The target is sporulation protein YqfC, from Bacillota.

Target sequence: MRRKFRMELSEILELPMDISLDLPRVVIVGDLGVLISNHRGLMQYSPDRIVVGVGAGQITISGDNLEIEEVGKEQMAVRGIIKFVEMNTA

Starting binder: PPVSVREQRAFLEELREELSEEDARRVLRLMLAHGEVKGNDDAIEALYDRAAELISNPDLREALRTFMAALSTDEEVYEAVEEALEQ

Predicted complex (target, then binder):
């Protein structure tokens, strides 16, 4: 049985639900870049496209002059000219 | 395919000696990203190519390939690169 079928946005924001529900967290920080938390690894890397695996899908970051600014087991930060951030989950 | 602690330290030190601090950090970030690749040989090669562009010394570039290969299977190498990036 799934833990929950529907959740209020306020519940998600108050708890670290991304770990419990195997959900990624994507934070776009102005002109600094994109932070992805709870990732399942790097799937594609190029100066115009970075693809990151998540739970049951992937996140695609498209842009120009993309660089990985931070990387670790649980989070990844991408810097550059960000054009699109696409979440293709489940 | 282990890389000795001495070899790790020598590589990291030479990287910092030959490259600017900024470029050395870029190479270290690309190395960590390689350690996070899941099942995609094209991503692995792209990461190596990007890091190798910052390195003019052919011996250092060959060492880079060896170290990047070790990162996917050796947690101590991954942690050493991670620590070096934080310094």
């Amino acid at each position: 049985m799934r833990r929950k079928f529907r959740m209020e946005l306020s519940e998600i924001l108050e708890l670290p639900m991304d770990i419990s529900l195997d959900l990624p967290r994507v934070v776009i920080v102005g002109d600094l870049g994109v932070l992805i938390s709870n990732h399942r690894g790097l799937m594609q890397y190029s100066p115009d496209r970075i693809v990151v695996g998540v739970g049951a899908g992937q996140i695609t970051i498209s842009g120009d002059n993309l660089e990985i600014e931070e990387v670790g087991k649980e989070q990844m930060a991408v810097r550059g000219i960000i054009k699109f951030v696409e979440m293709n989950t489940a | 395919p282990p890389v000795s602690v001495r070899e790790q330290r020598a590589f990291l030190e030479e990287l910092r000696e030959e490259l600017s601090e900024e470029d050395a950090r870029r190479v270290l970030r690309l190395m960590l990203a390689h350690g996070e690749v899941k099942g995609n040989d094209d991503a692995i090669e792209a990461l190596y190519d990007r890091a190798a562009e910052l390195i003019s010394n052919p011996d250092l570039r060959e060492a880079l390939r060896t170290f990047m290969a070790a990162l996917s299977t050796d947690e101590e190498v991954y942690e050493a690169v991670e620590e070096a990036l934080e310094q």

All structures and binding effects here are model predictions, and experiments might show something different.

The first round tried A43L/E75P. The binder's Ala43 rested against the target's Gln44, and its Glu75 formed a salt bridge with the target's Lys73. The predicted effect was weaker binding, so the starting design remained the reference. The variant could not be placed reliably. Leucine may have crowded the interface, or proline may have disturbed its helix while removing the charge pair.

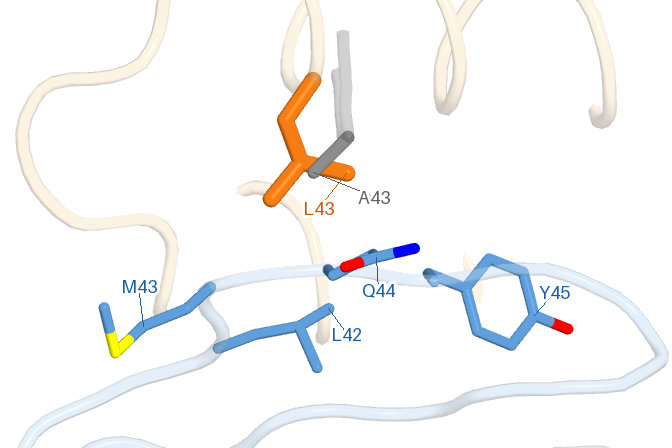
A43L beside target Leu42 to Tyr45, with the old side chain gray, the new one orange and target residues blue. Only one of the repeated predictions is pictured each time, with dashes for its possible hydrogen bonds; the text follows the consensus of the predictions, so the two can differ.

Next came E36Q/K38P/E45Q. Binder Glu36 touched the target's His39, Val71 and Lys73, Lys38 touched its Gly41, and both made backbone hydrogen bonds with its Leu42. Glu45 had no steady contact. Computed affinity was lower than the reference's, and the pose was uncertain. Proline lacks a backbone NH and may have spoiled the pairing with Leu42, though the substitutions cannot be separated.

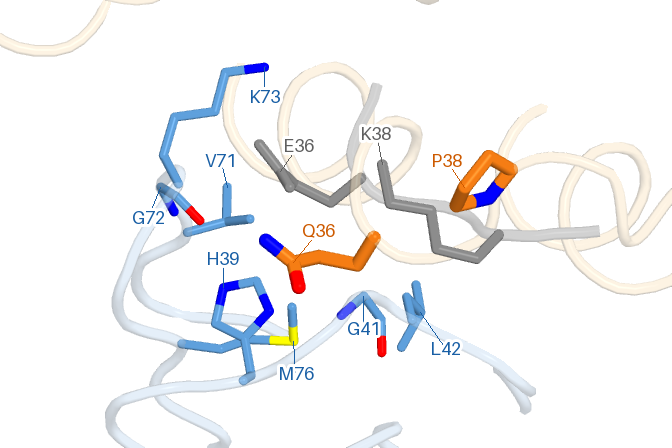
E36Q and K38P, overlaid on the earlier pose, near target His39, Gly41, Leu42 and Lys73.

L30D/A33I/E36A changed Glu36 along with binder Leu30, which lay against target Tyr45, and Ala33, which grazed target Leu42, Ile68 and Val71. This binder was expected to hold less tightly. No dependable pose emerged, and a charge beside the aromatic ring, extra bulk at 33 or the lost glutamate could each have contributed.

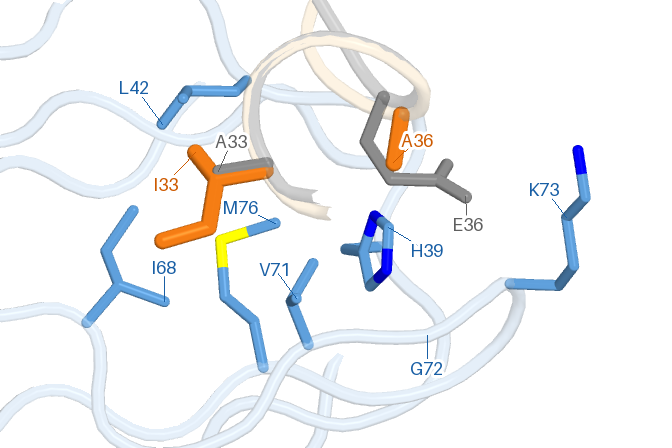
E36A and A33I, overlaid on the earlier pose, near target Leu42, Ile68, Val71 and Lys73.

A43T altered only the binder alanine next to target Gln44. It strengthened predicted binding and became the reference. Threonine kept that contact, reached target Leu42 and hydrogen-bonded to the backbone of Met43. A small side chain with a hydroxyl apparently suited this exposed strand edge.

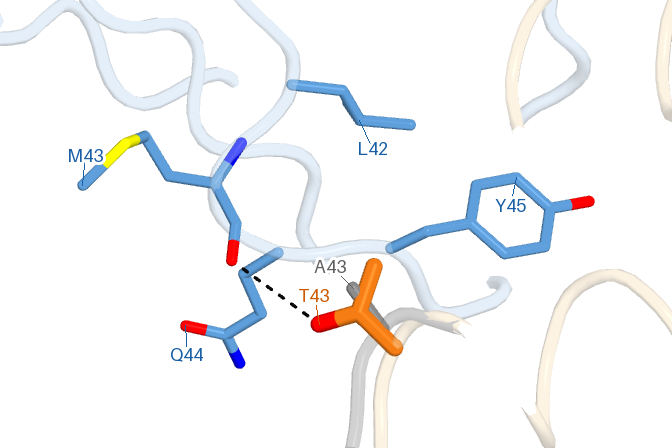
A43T beside target Leu42, Met43, Gln44 and Tyr45.

K38F replaced the binder's loop lysine, which lay over target Gly41 and paired with the Leu42 backbone. Modelled affinity was far lower, and the binder had no trustworthy placement. A rigid aromatic ring may fit this spot poorly.

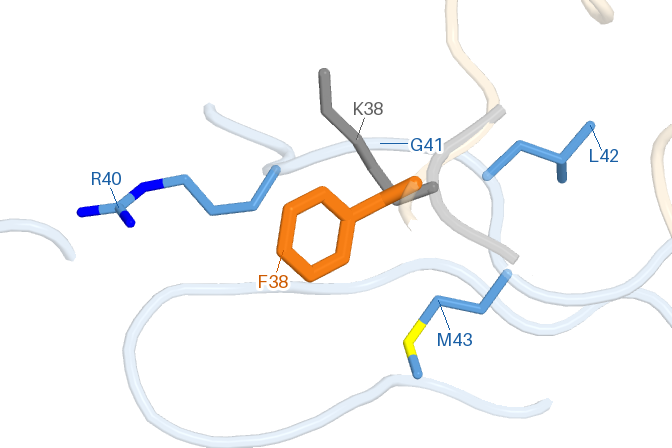
K38F beside target Arg40 to Met43.

E36R/K38I changed both binder residues paired with target Leu42. In this reference, Glu36 also touched target His39, Val71, Gly72 and Lys73, forming a salt bridge with the lysine. The variant was predicted to bind less tightly. Backbone pairing survived and Ile38 reached target Met43, but Arg36 lost His39, Gly72 and the salt bridge, while binder Tyr78 left Lys73. Charge reversal was a plausible cause.

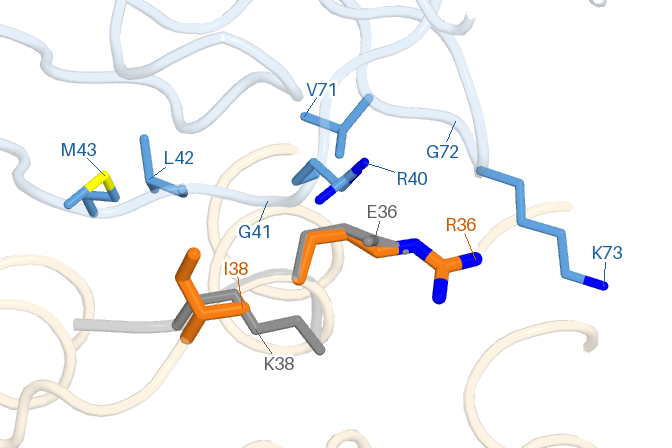
E36R and K38I near target Gly41, Leu42, Met43, Val71 and Lys73.

R16K/E36R combined the same Glu36 substitution with one at binder Arg16, which had no lasting target contact. Together they weakened computed binding. Arg36 shed the same contacts, Tyr78 again left target Lys73, and binder Leu32 left target Val71. Suspicion fell further on the arginine at 36.

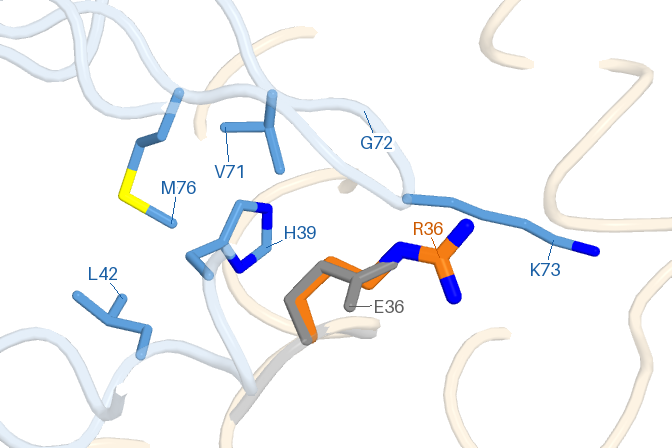
E36R near target His39, Leu42, Val71, Gly72 and Lys73.

In R29V/E82Q, the outgoing binder Arg29 had leaned on target Glu69 and hydrogen-bonded to its backbone, while Glu82 only brushed target Gly72. Predicted affinity was much higher, making this the new reference. Val29 settled against target Ile68, and binder Arg25 took over the Glu69 backbone bond and added a salt bridge. Binder Arg50 also gained contact with target Tyr45. Gln82 remained peripheral, so valine seemed the likelier cause, supplying a hydrophobic contact and making room for Arg25, though it was not tested alone.

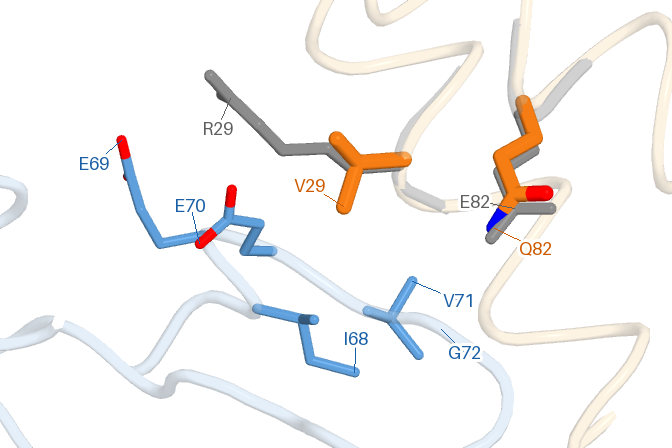
R29V and E82Q near target Ile68 to Gly72.

L32A shortened a binder leucine that touched target Val71. The variant was expected to bind about as tightly as the reference, which stayed in place. Alanine hardly reached Val71, but binder Glu36 and Gln82 picked up contacts with it, and Glu75 formed a salt bridge with target Lys73. These may have offset the loss.

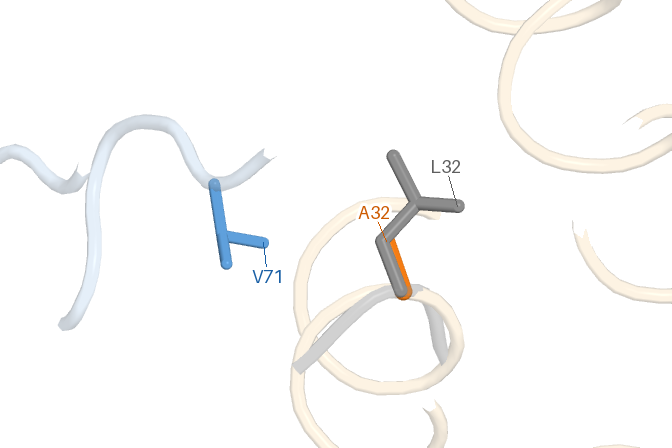
L32A beside target Val71.

V29F/E36Y put aromatic rings in place of binder Val29, against target Ile68, and Glu36, beside target His39 and Lys73. The predicted result was much weaker binding. Phe29 lay against target Glu69 and Glu70 instead of Ile68, and binder Arg25 lost its bonds to Glu69. Tyr36 touched more of the target's Val71 to Lys73 stretch but could not form a salt bridge. The added contacts probably did not repay the lost charge pairs.

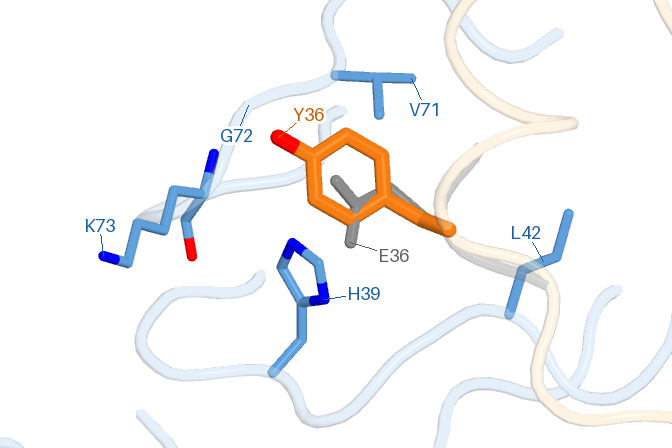
E36Y near target His39, Leu42, Val71, Gly72 and Lys73.

E36R was then tried alone, replacing the binder glutamate that touched target His39 and formed a salt bridge with Lys73. Modelled affinity was lower. Arginine still touched both and kept the Leu42 backbone bond, but the salt bridge vanished and binder Tyr78 left Lys73. This isolated the substitution and suggested that a positive charge sits poorly beside the target's lysine.

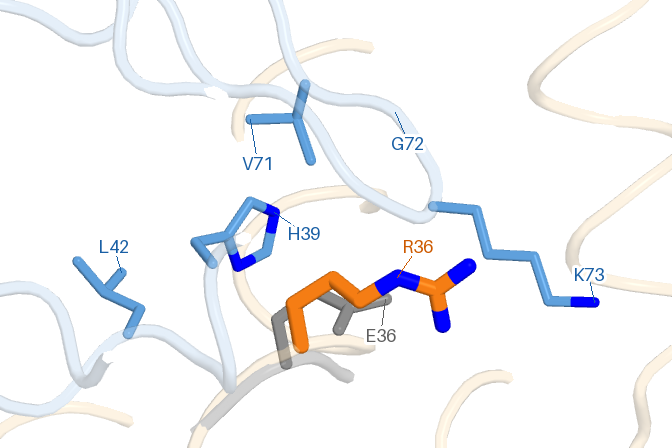
E36R beside target His39, Leu42 and Lys73.

E36R/Y78F repeated that substitution and removed the hydroxyl from binder Tyr78, another neighbor of target Lys73. This binder was predicted to hold less tightly. Phe78 spread across target Val71 to Lys73, Arg36 bonded to the Lys73 backbone, and binder Glu79 formed a salt bridge with its side chain. Those gains apparently could not make up for losing Glu36.

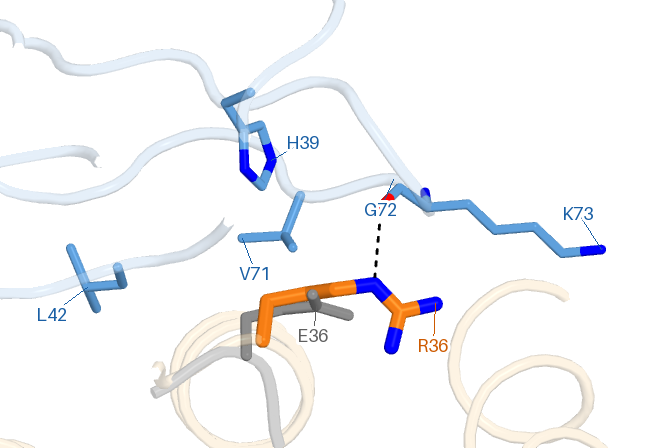
E36R near target His39, Leu42 and Val71 to Lys73.

L47E replaced a binder leucine nestled against target Leu42 and Tyr45. It greatly weakened computed binding and left the pose unresolved. Pressing a carboxylate into this hydrophobic patch would probably cost it water without offering a charged partner.

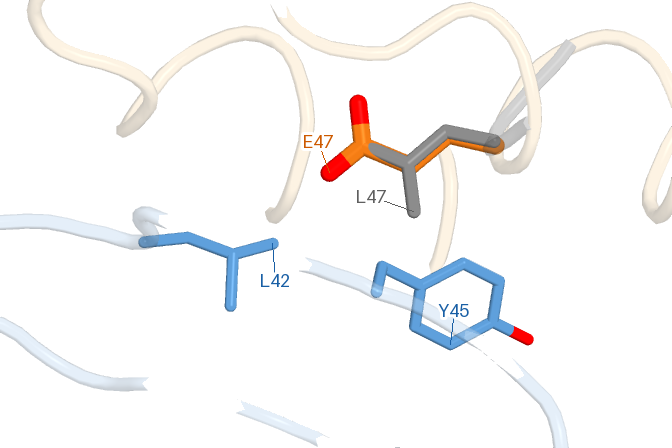
L47E, overlaid on the earlier pose, beside target Leu42 and Tyr45.

K38I/A69E changed binder Lys38, now touching target Arg40 and Gly41, and Ala69, which had no steady contact. Predicted affinity was about the same, and the reference was kept. Isoleucine traded Arg40 for target Met43 while preserving the Gly41 contact and Leu42 backbone bond. The binder's new Glu69 found no partner. Position 38 evidently did not require a charge.

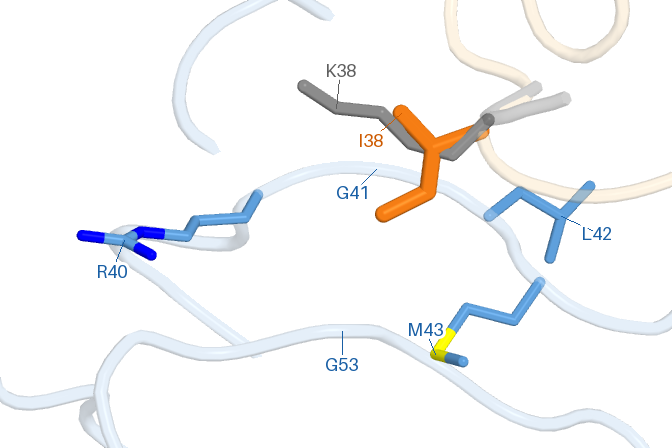
K38I near target Arg40 to Met43 and Gly53.

K38R/F67H/E79D changed the same lysine plus binder Phe67 and Glu79, neither in regular contact with the target. The variant was expected to bind more tightly and became the reference. Arg38 kept the Gly41 contact and Leu42 bond, binder Gly39 added its own backbone bond to Leu42, and Glu36 reached target Val71 and Gly72. His67 and Asp79 made no steady contacts. Better loop pairing may explain the gain, but no single substitution could be credited.

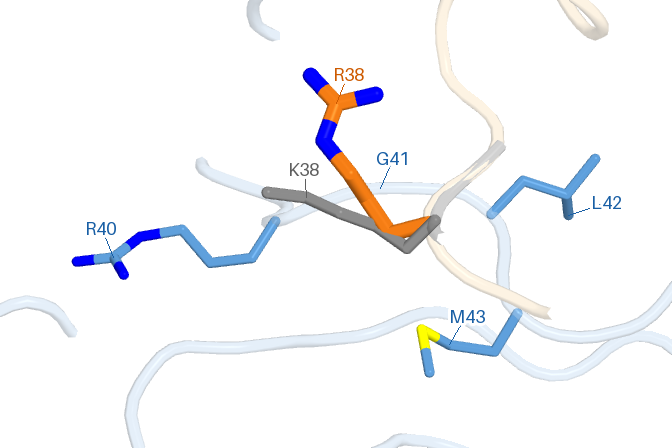
K38R beside target Arg40, Gly41, Leu42 and Met43.

R50L replaced binder Arg50, which lay along target Tyr45 and formed a salt bridge with target Glu67. Predicted binding became far weaker, with no reliable pose. Leucine could offer hydrophobic surface, but it lacked the charge and probably the reach to do both jobs.

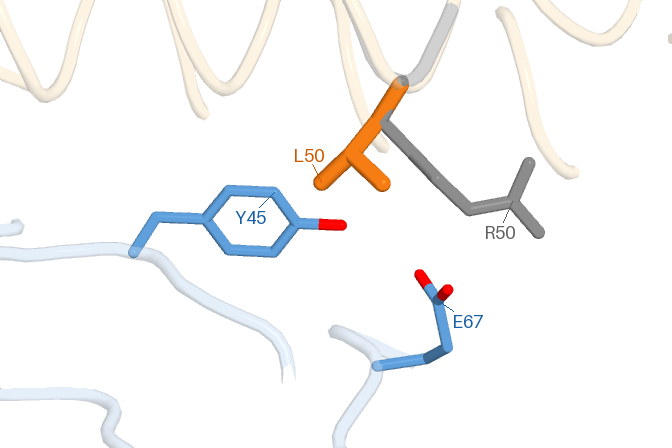
R50L, overlaid on the earlier pose, near target Tyr45 and Glu67.

R50V put a smaller, branched residue in place of that arginine. Modelled affinity was far below the reference's. Valine scarcely met target Tyr45, the Glu67 salt bridge was gone, and binder Ala46 also left Tyr45. Both replacements thus pointed to a need for a long, positive side chain.

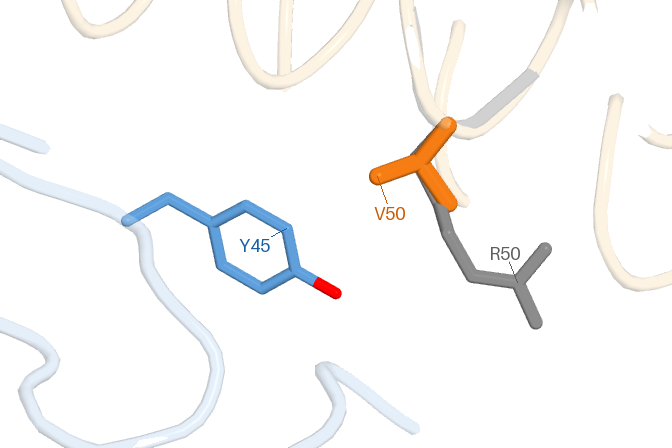
R50V beside target Tyr45, with the old binder overlaid on the new pose.

The best design carried R29V/K38R/A43T/F67H/E79D/E82Q. It was predicted to bind far better than the starting binder, with a confidently modelled interface.

Final binder: PPVSVREQRAFLEELREELSEEDARRVLVLMLAHGEVRGNDDTIEALYDRAAELISNPDLREALRTHMAALSTDEEVYDAVQEALEQ

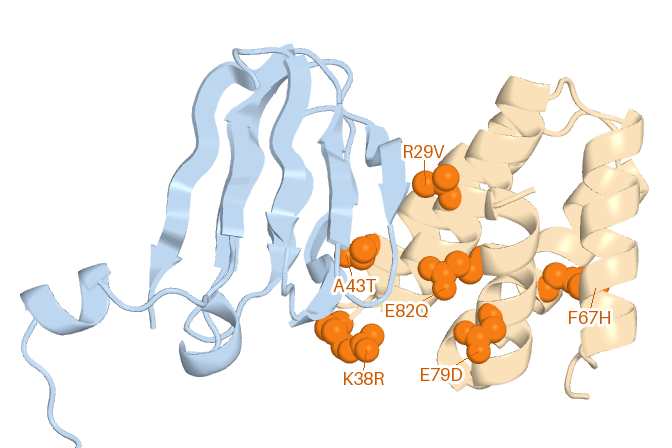
The final complex, with the target pale blue, the binder pale orange and side chains that differ from the start as orange spheres.

The predictions favor a binder that pairs its backbone with the target's Leu42 through positions 36, 38 and 39, with a small hydroxyl-bearing residue at 43 bonding to the target's Met43 backbone. They favor hydrophobic cover for target Leu42 and Tyr45, supplied by Leu47 with Leu30 and Ala46 nearby, and a compact valine at 29 against target Ile68. Arginines at 25 and 50 complement the target's Glu69 and Glu67. Glutamate is preferred at 36, near target His39 and Lys73, although its salt bridge did not appear in every model. Position 38 accommodates lysine, arginine or isoleucine, and 32 tolerates alanine.

The clearest things to avoid, by these predictions, are arginine at 36, phenylalanine at 38, a negative charge at 47 and shorter hydrophobic residues at 50. Proline at 38 or 75, aspartate at 30 and aromatic rings at 29 or 36 are also suspect, but were only tried alongside other substitutions.